Nanobody mutations at the interface with a LexA-type DNA-binding domain

The target was a bacterial protein containing a LexA repressor DNA-binding domain. The site addressed by the nanobody comprised helical surfaces and an adjoining loop.

Target sequence: MDPLTEKQAACLQAIKTFHRIHGYAPSQSDLMRALGRNHKRSIQQTLAILKRKGAVDWAPGVARSIRAID

Starting nanobody sequence: QVQLVESGGGLVQAGGSLRLACIASGRTSSINVMAWFRQAPGKEREFVAAIWLSDGSAYYGESVKGRFTISRDNAKNTVYLQMNRLKPEDTAVYFCAAIGFFFPDYVDESLVAFWGQGTQVTVSS

Backbone model:
């Protein structure tokens, strides 16, 4: 499994932490605010990399379906 | 690795002002938020202020809101805390913190990625 960069690890931890705090999955907008990203494409690119590396998954087109893969 | 070095602490009379600085060095690419925490003797460390490095948006702890201002200079990798109208209860060691992500509704020091060594601020009556 490819290791995560520091930015990718921060995003993964933000996903896990949001779920722990709130009991539901973060939206892309929640992650943008938490990570200080100004453009949705930036967070979408990071999520795509995390999915390719096997760290997260989601249901396409379904809001708040992002989950960490343990 | 990120190293954080604080400066600007000292002794000041109540009602006075101080300006703290925190210089970050090393691999800062994963750091999105810089913050200040403080710890008074015998107390738990408490959140003071945070700033988003991307756009300079700030968030303040209730006890300092309106008196303290956090700012940043990204070209110098430096964050500042301007402390005005200081009170004896502001006496503490002030720590700079580097954070990968920040949720204003859930401030948890265990999520801090890197800490500075701290700088003492003493406010005399």
């Amino acid at each position: 499994m490819d290791p995560l960069t520091e930015k990718q690890a921060a995003c993964l931890q933000a996903i896990k932490t949001f779920h722990r705090i709130h009991g539901y999955a973060p939206s892309q907008s929640d992650l943008m605010r938490a990570l200080g990203r100004n453009h949705k494409r930036s967070i979408q690119q990071t999520l795509a990399i995390l999915k390719r590396k096997g760290a997260v998954d989601w249901a396409p087109g379904v809001a708040r379906s992002i989950r960490a893969i343990d | 690795q990120v190293q954080l070095v604080e400066s600007g602490g000292g002794l000041v009379q109540a009602g006075g002002s101080l300006r703290l600085a925190c210089i970050a060095s090393g691999r800062t690419s994963s750091i999105n938020v810089m913050a200040w925490f403080r710890q008074a003797p015998g107390k738990e460390r408490e959140f003071v202020a945070a700033i988003w490095l991307s756009d300079g948006s700030a968030y303040y702890g209730e006890s300092v809101k309106g008196r303290f201002t956090i700012s940043r200079d990204n070209a110098k990798n430096t964050v500042y805390l301007q402390m005005n109208r200081l009170k004896p209860e502001d006496t503490a060691v002030y720590f700079c913190a580097a954070i990968g992500f920040f949720f204003p509704d859930y401030v948890d020091e265990s999520l801090v990625a890197f800490w500075g060594q701290g700088t003492q601020v003493t406010v005399s009556s």

All structures were predicted, and every outcome came from scoring their interfaces rather than from measurement. Residues were numbered sequentially along each chain, not by an antibody scheme.

In the starting design, Phe101 and Phe103 of the binder's CDR3 loop covered a largely nonpolar target patch formed by Gln13, Ala14, Thr17, Phe18, Ala34 and Leu35. CDR1 reached target Glu6 and Leu35, while CDR2 lay against target Arg33, Ala34 and Gly36. Each variant was made from the running best, initially this design, and compared with it.

Variant 1. Mutating phenylalanine 101 to valine and phenylalanine 103 to glutamate in CDR3 gave a far poorer predicted binder. Both rings had rested on target Ala14, Thr17 and Ala34, and the variant could not be placed reliably. Shrinking one side chain and charging the other probably suited this nonpolar surface badly, although their effects were not separated.

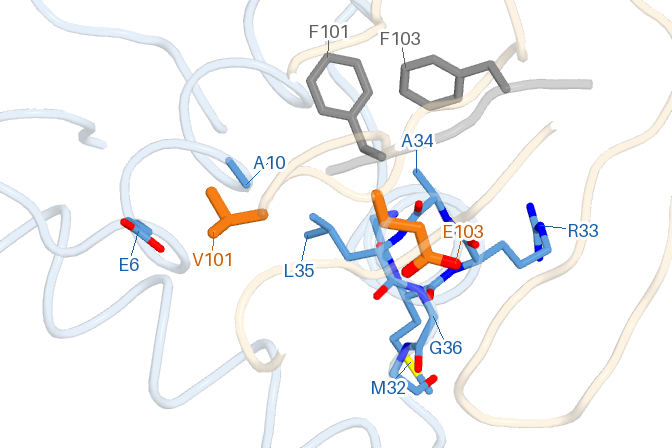
Phe101 to valine and Phe103 to glutamate, overlaid on the earlier pose near target Ala34 and Leu35, with old side chains gray, new ones orange and target residues blue. Dashes in these pictures mark polar contacts in a single prediction; some don't hold up in repeat predictions, and the text doesn't count them.

Variant 2. Changing serine 30 to glutamate in CDR1 lowered predicted affinity. The serine had hydrogen-bonded to target Glu6, and the variant had no dependable binding geometry. Repulsion between neighboring carboxylates was a plausible cause.

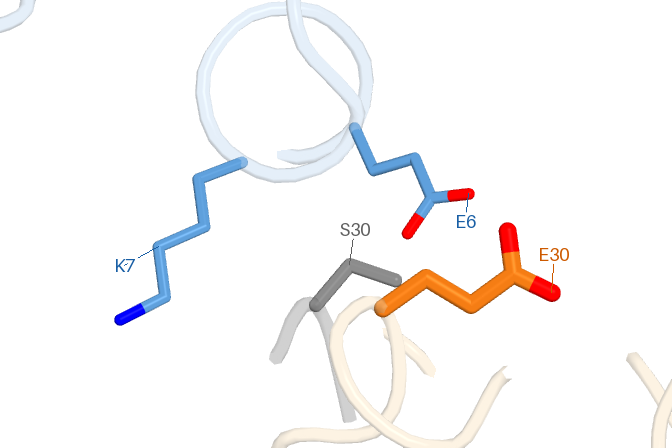
Ser30 to glutamate, beside target Glu6 and Lys7.

Variant 3. The mutation of phenylalanine 101 to tryptophan was far inferior by the score. The phenyl ring had fitted among target Gln13, Ala14, Thr17, Ala34 and Leu35, whereas the variant's placement was uncertain. Since tryptophan is also aromatic, the result suggested that size and shape mattered here.

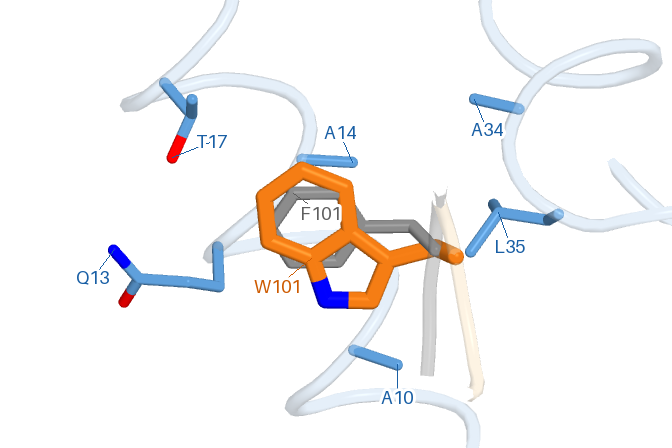
Phe101 to tryptophan, among target Gln13, Ala14, Thr17, Ala34 and Leu35.

Variant 4. Changing serine 57 to arginine in CDR2 raised predicted affinity, and this variant became the running best. Serine had made no consistent contact, but the longer arginine hydrogen-bonded to the backbone of target Arg33. Elsewhere, binder Arg27 gained a salt bridge with target Glu6, binder Trp52 gained a hydrogen bond to the target Ala34 backbone, and binder Asn32 lost its bond to the target Leu35 backbone. The benefit may therefore have been distributed.

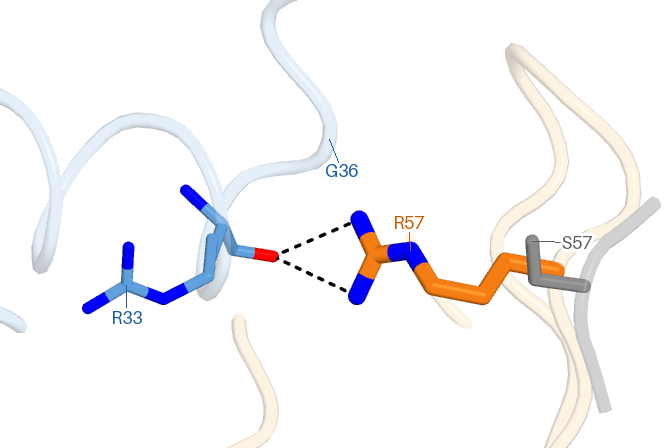
Ser57 to arginine, near target Arg33 and Gly36.

Variant 5. Mutating arginine 57 to aspartate produced a much poorer predicted binder. A salt bridge with target Arg33 replaced the bond to that residue's backbone, and binder Trp52 lost its hydrogen bond to target Ala34. Pairing opposite charges was not enough, perhaps because the short acidic side chain altered how CDR2 sat.

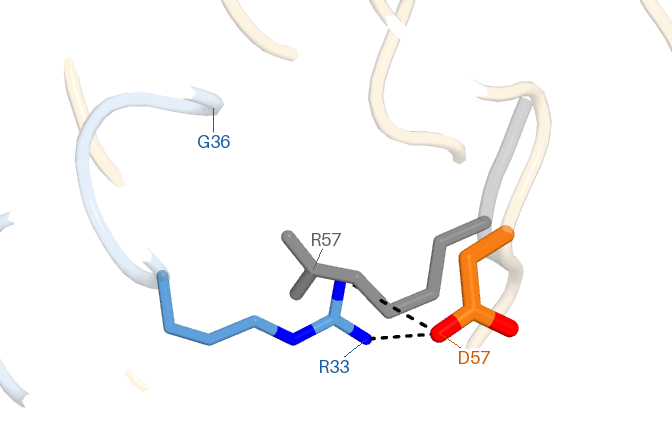
Arg57 to aspartate, near target Arg33 and Gly36.

Variant 6. The CDR3 mutation of phenylalanine 102 to leucine was inferior by the score. Both residues formed the same main-chain hydrogen bond with the backbone of target Ala34, so the contacts did not explain the decline.

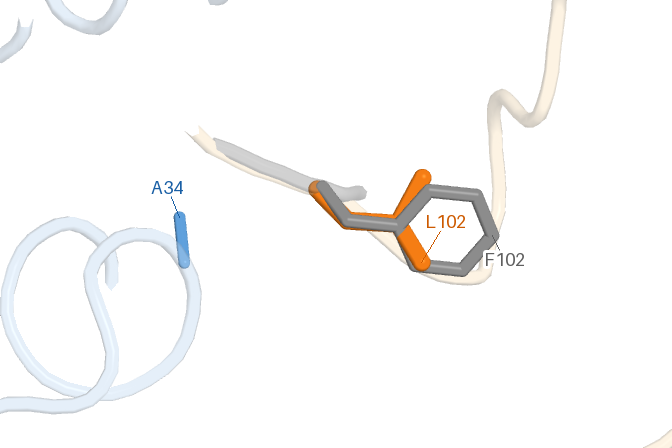
Phe102 to leucine, beside target Ala34.

Variant 7. Combining valine 33 to isoleucine in CDR1 with phenylalanine 102 to asparagine sharply lowered predicted affinity. Binder Val33 had only grazed target Ala34, to which Phe102 was bonded backbone to backbone. No reliable complex emerged. A small polar residue might have unsettled CDR3, but either mutation could have been responsible.

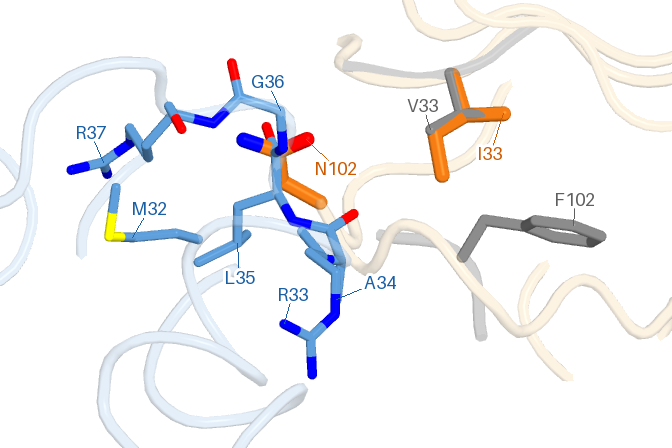
Val33 to isoleucine and Phe102 to asparagine, overlaid on the earlier pose near target Arg33, Ala34 and Leu35.

Variant 8. Changing serine 30 to alanine and valine 33 to alanine gave a far poorer predicted binder. In the running best, these CDR1 residues had respectively leaned on target Glu6 and brushed target Ala34. The variant lacked a convincing placement, possibly because trimming both side chains removed support for the loop.

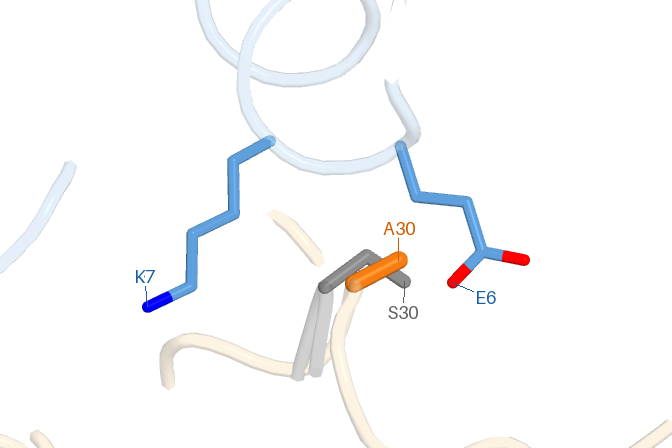
Ser30 to alanine, beside target Glu6 and Lys7.

Variant 9. The pair of serine 54 to asparagine in CDR2 and isoleucine 99 to leucine in CDR3 was superior by the score, and both were carried forward. Asn54 kept serine's hydrogen bond to the backbone of target Gly36, while neither residue at position 99 engaged the target consistently. Binder Tyr106 lost its hydrogen bond to target Arg20. These contacts did not account for the gain.

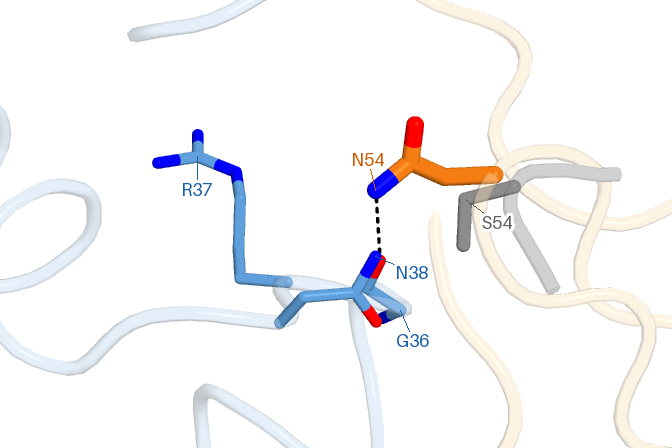
Ser54 to asparagine, alongside target Gly36, Arg37 and Asn38.

Variant 10. With asparagine 32 to tryptophan in CDR1 and phenylalanine 103 to leucine, predicted affinity was much lower. Position 32 exchanged light contact with target Ala10 and Leu35 for packing against Lys7. Leu103 still met target Thr17, Phe18 and Ala34 but no longer reached Ala14. Poorer coverage of the patch may have contributed, though the bulky tryptophan and shifted contacts in CDR1 and CDR2 clouded the cause.

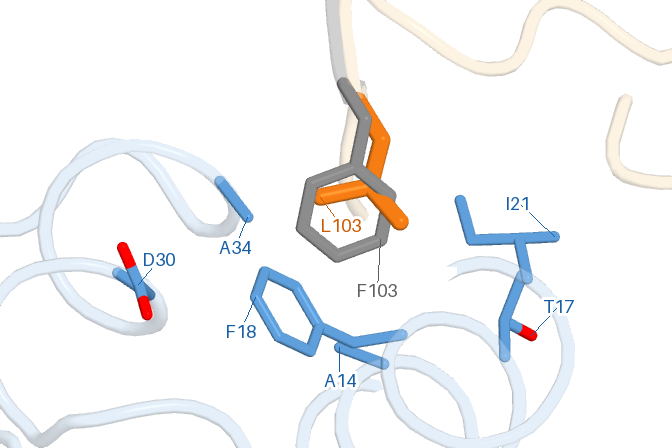
Phe103 to leucine, among target Ala14, Thr17, Phe18 and Ala34.

Variant 11. Mutating phenylalanine 103 to valine and tyrosine 106 to leucine, both in CDR3, proved far inferior by the score. Leu106 preserved the packing against target Ile21. Val103 touched target Thr17, Phe18 and Ile21 but lost Ala14 and Ala34, suggesting that a short branched side chain could not span the patch.

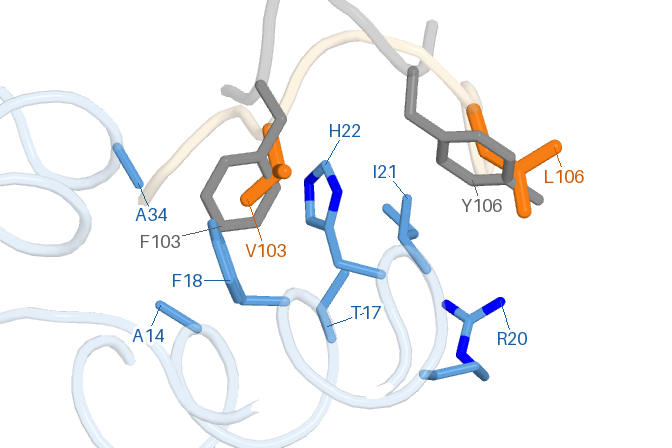
Phe103 to valine and Tyr106 to leucine, near target Thr17, Phe18, Arg20 and Ile21.

Variant 12. Changing arginine 57 to tryptophan left predicted affinity about the same, and arginine was retained. Tryptophan gave up the hydrogen bond and packing with target Arg33, while binder Asn54 gained packing on target Gly36 and a hydrogen bond to target Asn38. Either these gains compensated, or arginine's contacts were dispensable in this background.

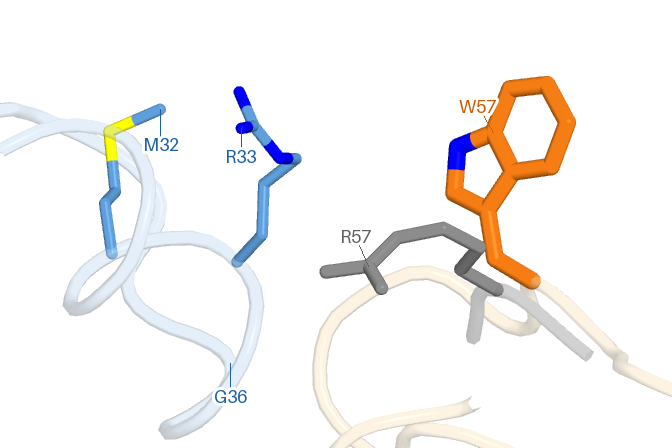
Arg57 to tryptophan, near target Met32, Arg33 and Gly36.

Variant 13. Together, serine 29 to threonine in CDR1 and phenylalanine 103 to isoleucine made a much poorer predicted binder. Threonine conserved the hydrogen bond to target Glu6, whereas Ile103, like valine, reached target Ile21 but lost Ala14 and Ala34. The missing ring was thus the likelier cause. New polar contacts, including a salt bridge from binder Asp108 to target Arg20, did not offset the loss.

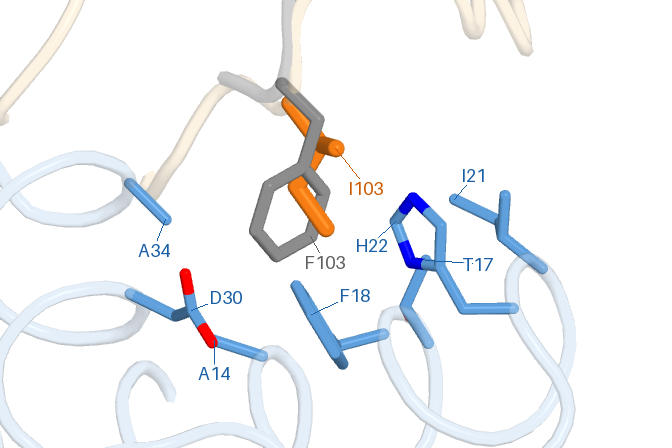
Phe103 to isoleucine, among target Ala14, Thr17, Phe18, Ile21 and Ala34.

Variant 14. Mutating tryptophan 52 to phenylalanine in CDR2 and glycine 100 to tyrosine in CDR3 gave a better predicted binder, which became the running best. Phe52 lacked tryptophan's hydrogen bonds to the backbone of target Arg33 and Ala34 but lay against both, as well as Gly36. Where glycine had only skimmed target Ala10 and Leu35, Tyr100 covered Ala10 and hydrogen-bonded to Glu6, a dual role suited to a ring bearing a hydroxyl. Binder Ser30 and Asn32 also regained their original hydrogen bonds. Neither mutation could be credited alone.

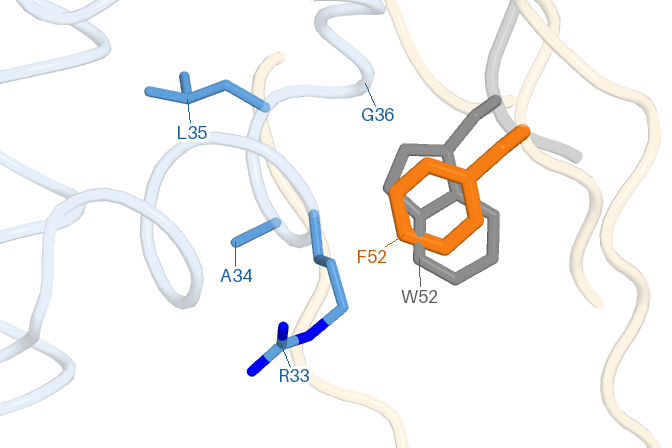
Trp52 to phenylalanine, beside target Arg33, Ala34, Leu35 and Gly36.

Variant 15. The mutation of phenylalanine 102 to leucine, repeated in this background, was roughly equivalent by the score and was not kept. The backbone bond with target Ala34 persisted, although binder Phe103 lost contact with target Ile21. The contrast with variant 6 suggested that tolerance depended on the surrounding sequence.

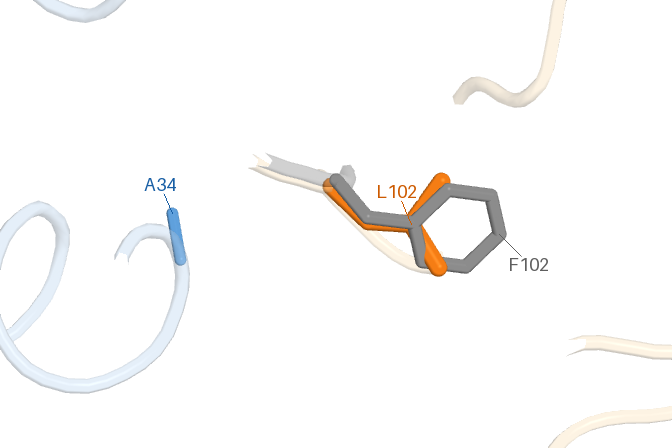
Phe102 to leucine, next to target Ala34.

Variant 16. Changing serine 29 to asparagine and phenylalanine 102 to asparagine resulted in far lower predicted affinity. Position 29 still brushed target Lys7, and position 102 kept its backbone bond with target Ala34. However, binder Ser30 lost its hydrogen bond to target Glu6, and binder Phe52 lost its packing on target Gly36. As in variant 7, Asn102 was a suspect but was not tested alone.

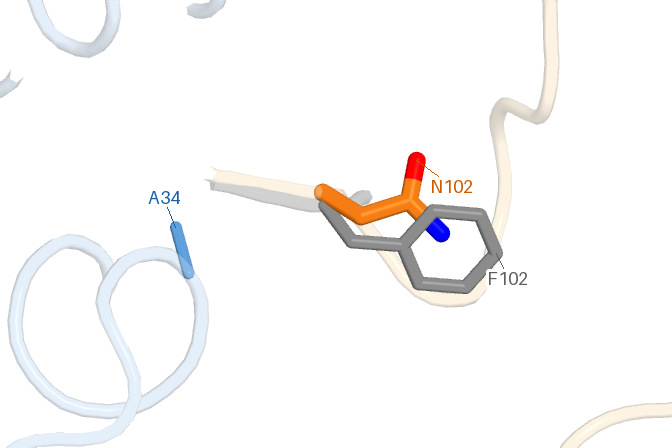
Phe102 to asparagine, next to target Ala34.

The best design overall was variant 14, a far better predicted binder than the start, with a confidently modelled interface. It carried the new residues Phe52, Asn54, Arg57, Leu99 and Tyr100.

Final nanobody sequence: QVQLVESGGGLVQAGGSLRLACIASGRTSSINVMAWFRQAPGKEREFVAAIFLNDGRAYYGESVKGRFTISRDNAKNTVYLQMNRLKPEDTAVYFCAALYFFFPDYVDESLVAFWGQGTQVTVSS

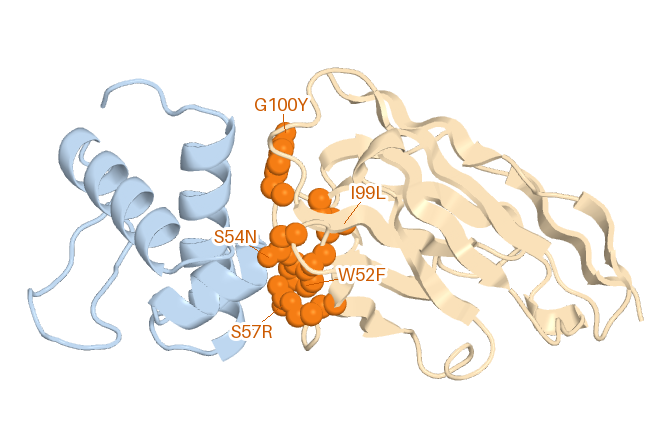
The final complex, with the target pale blue, the binder pale orange and side chains that differ from the start as orange spheres.

Against this target, the predictions favored an aromatic CDR3 core, with phenylalanine at binder positions 101 and 103 covering the patch around target Ala14, Thr17 and Ala34. Between them, position 102 bonded through its backbone and fared best with a hydrophobic side chain, most dependably phenylalanine. Around this core, the favored design set Phe52 against target Arg33, Ala34 and Gly36, Tyr100 against target Ala10, and Tyr106 against target Ile21. At the polar rim it used hydrogen-bond donors: binder Ser30 and Tyr100 for target Glu6, and binder Asn32, Asn54 and Arg57 for the target backbone, although position 57 also tolerated tryptophan.

The predictions disfavored acidic residues at binder positions 30 and 57, even where a salt bridge formed, and tryptophan at 101. On the less direct evidence of paired mutations, they also disfavored valine at 101, asparagine at 102, alanines at both 30 and 33, and any exchange of the ring at 103 for a smaller aliphatic or acidic side chain.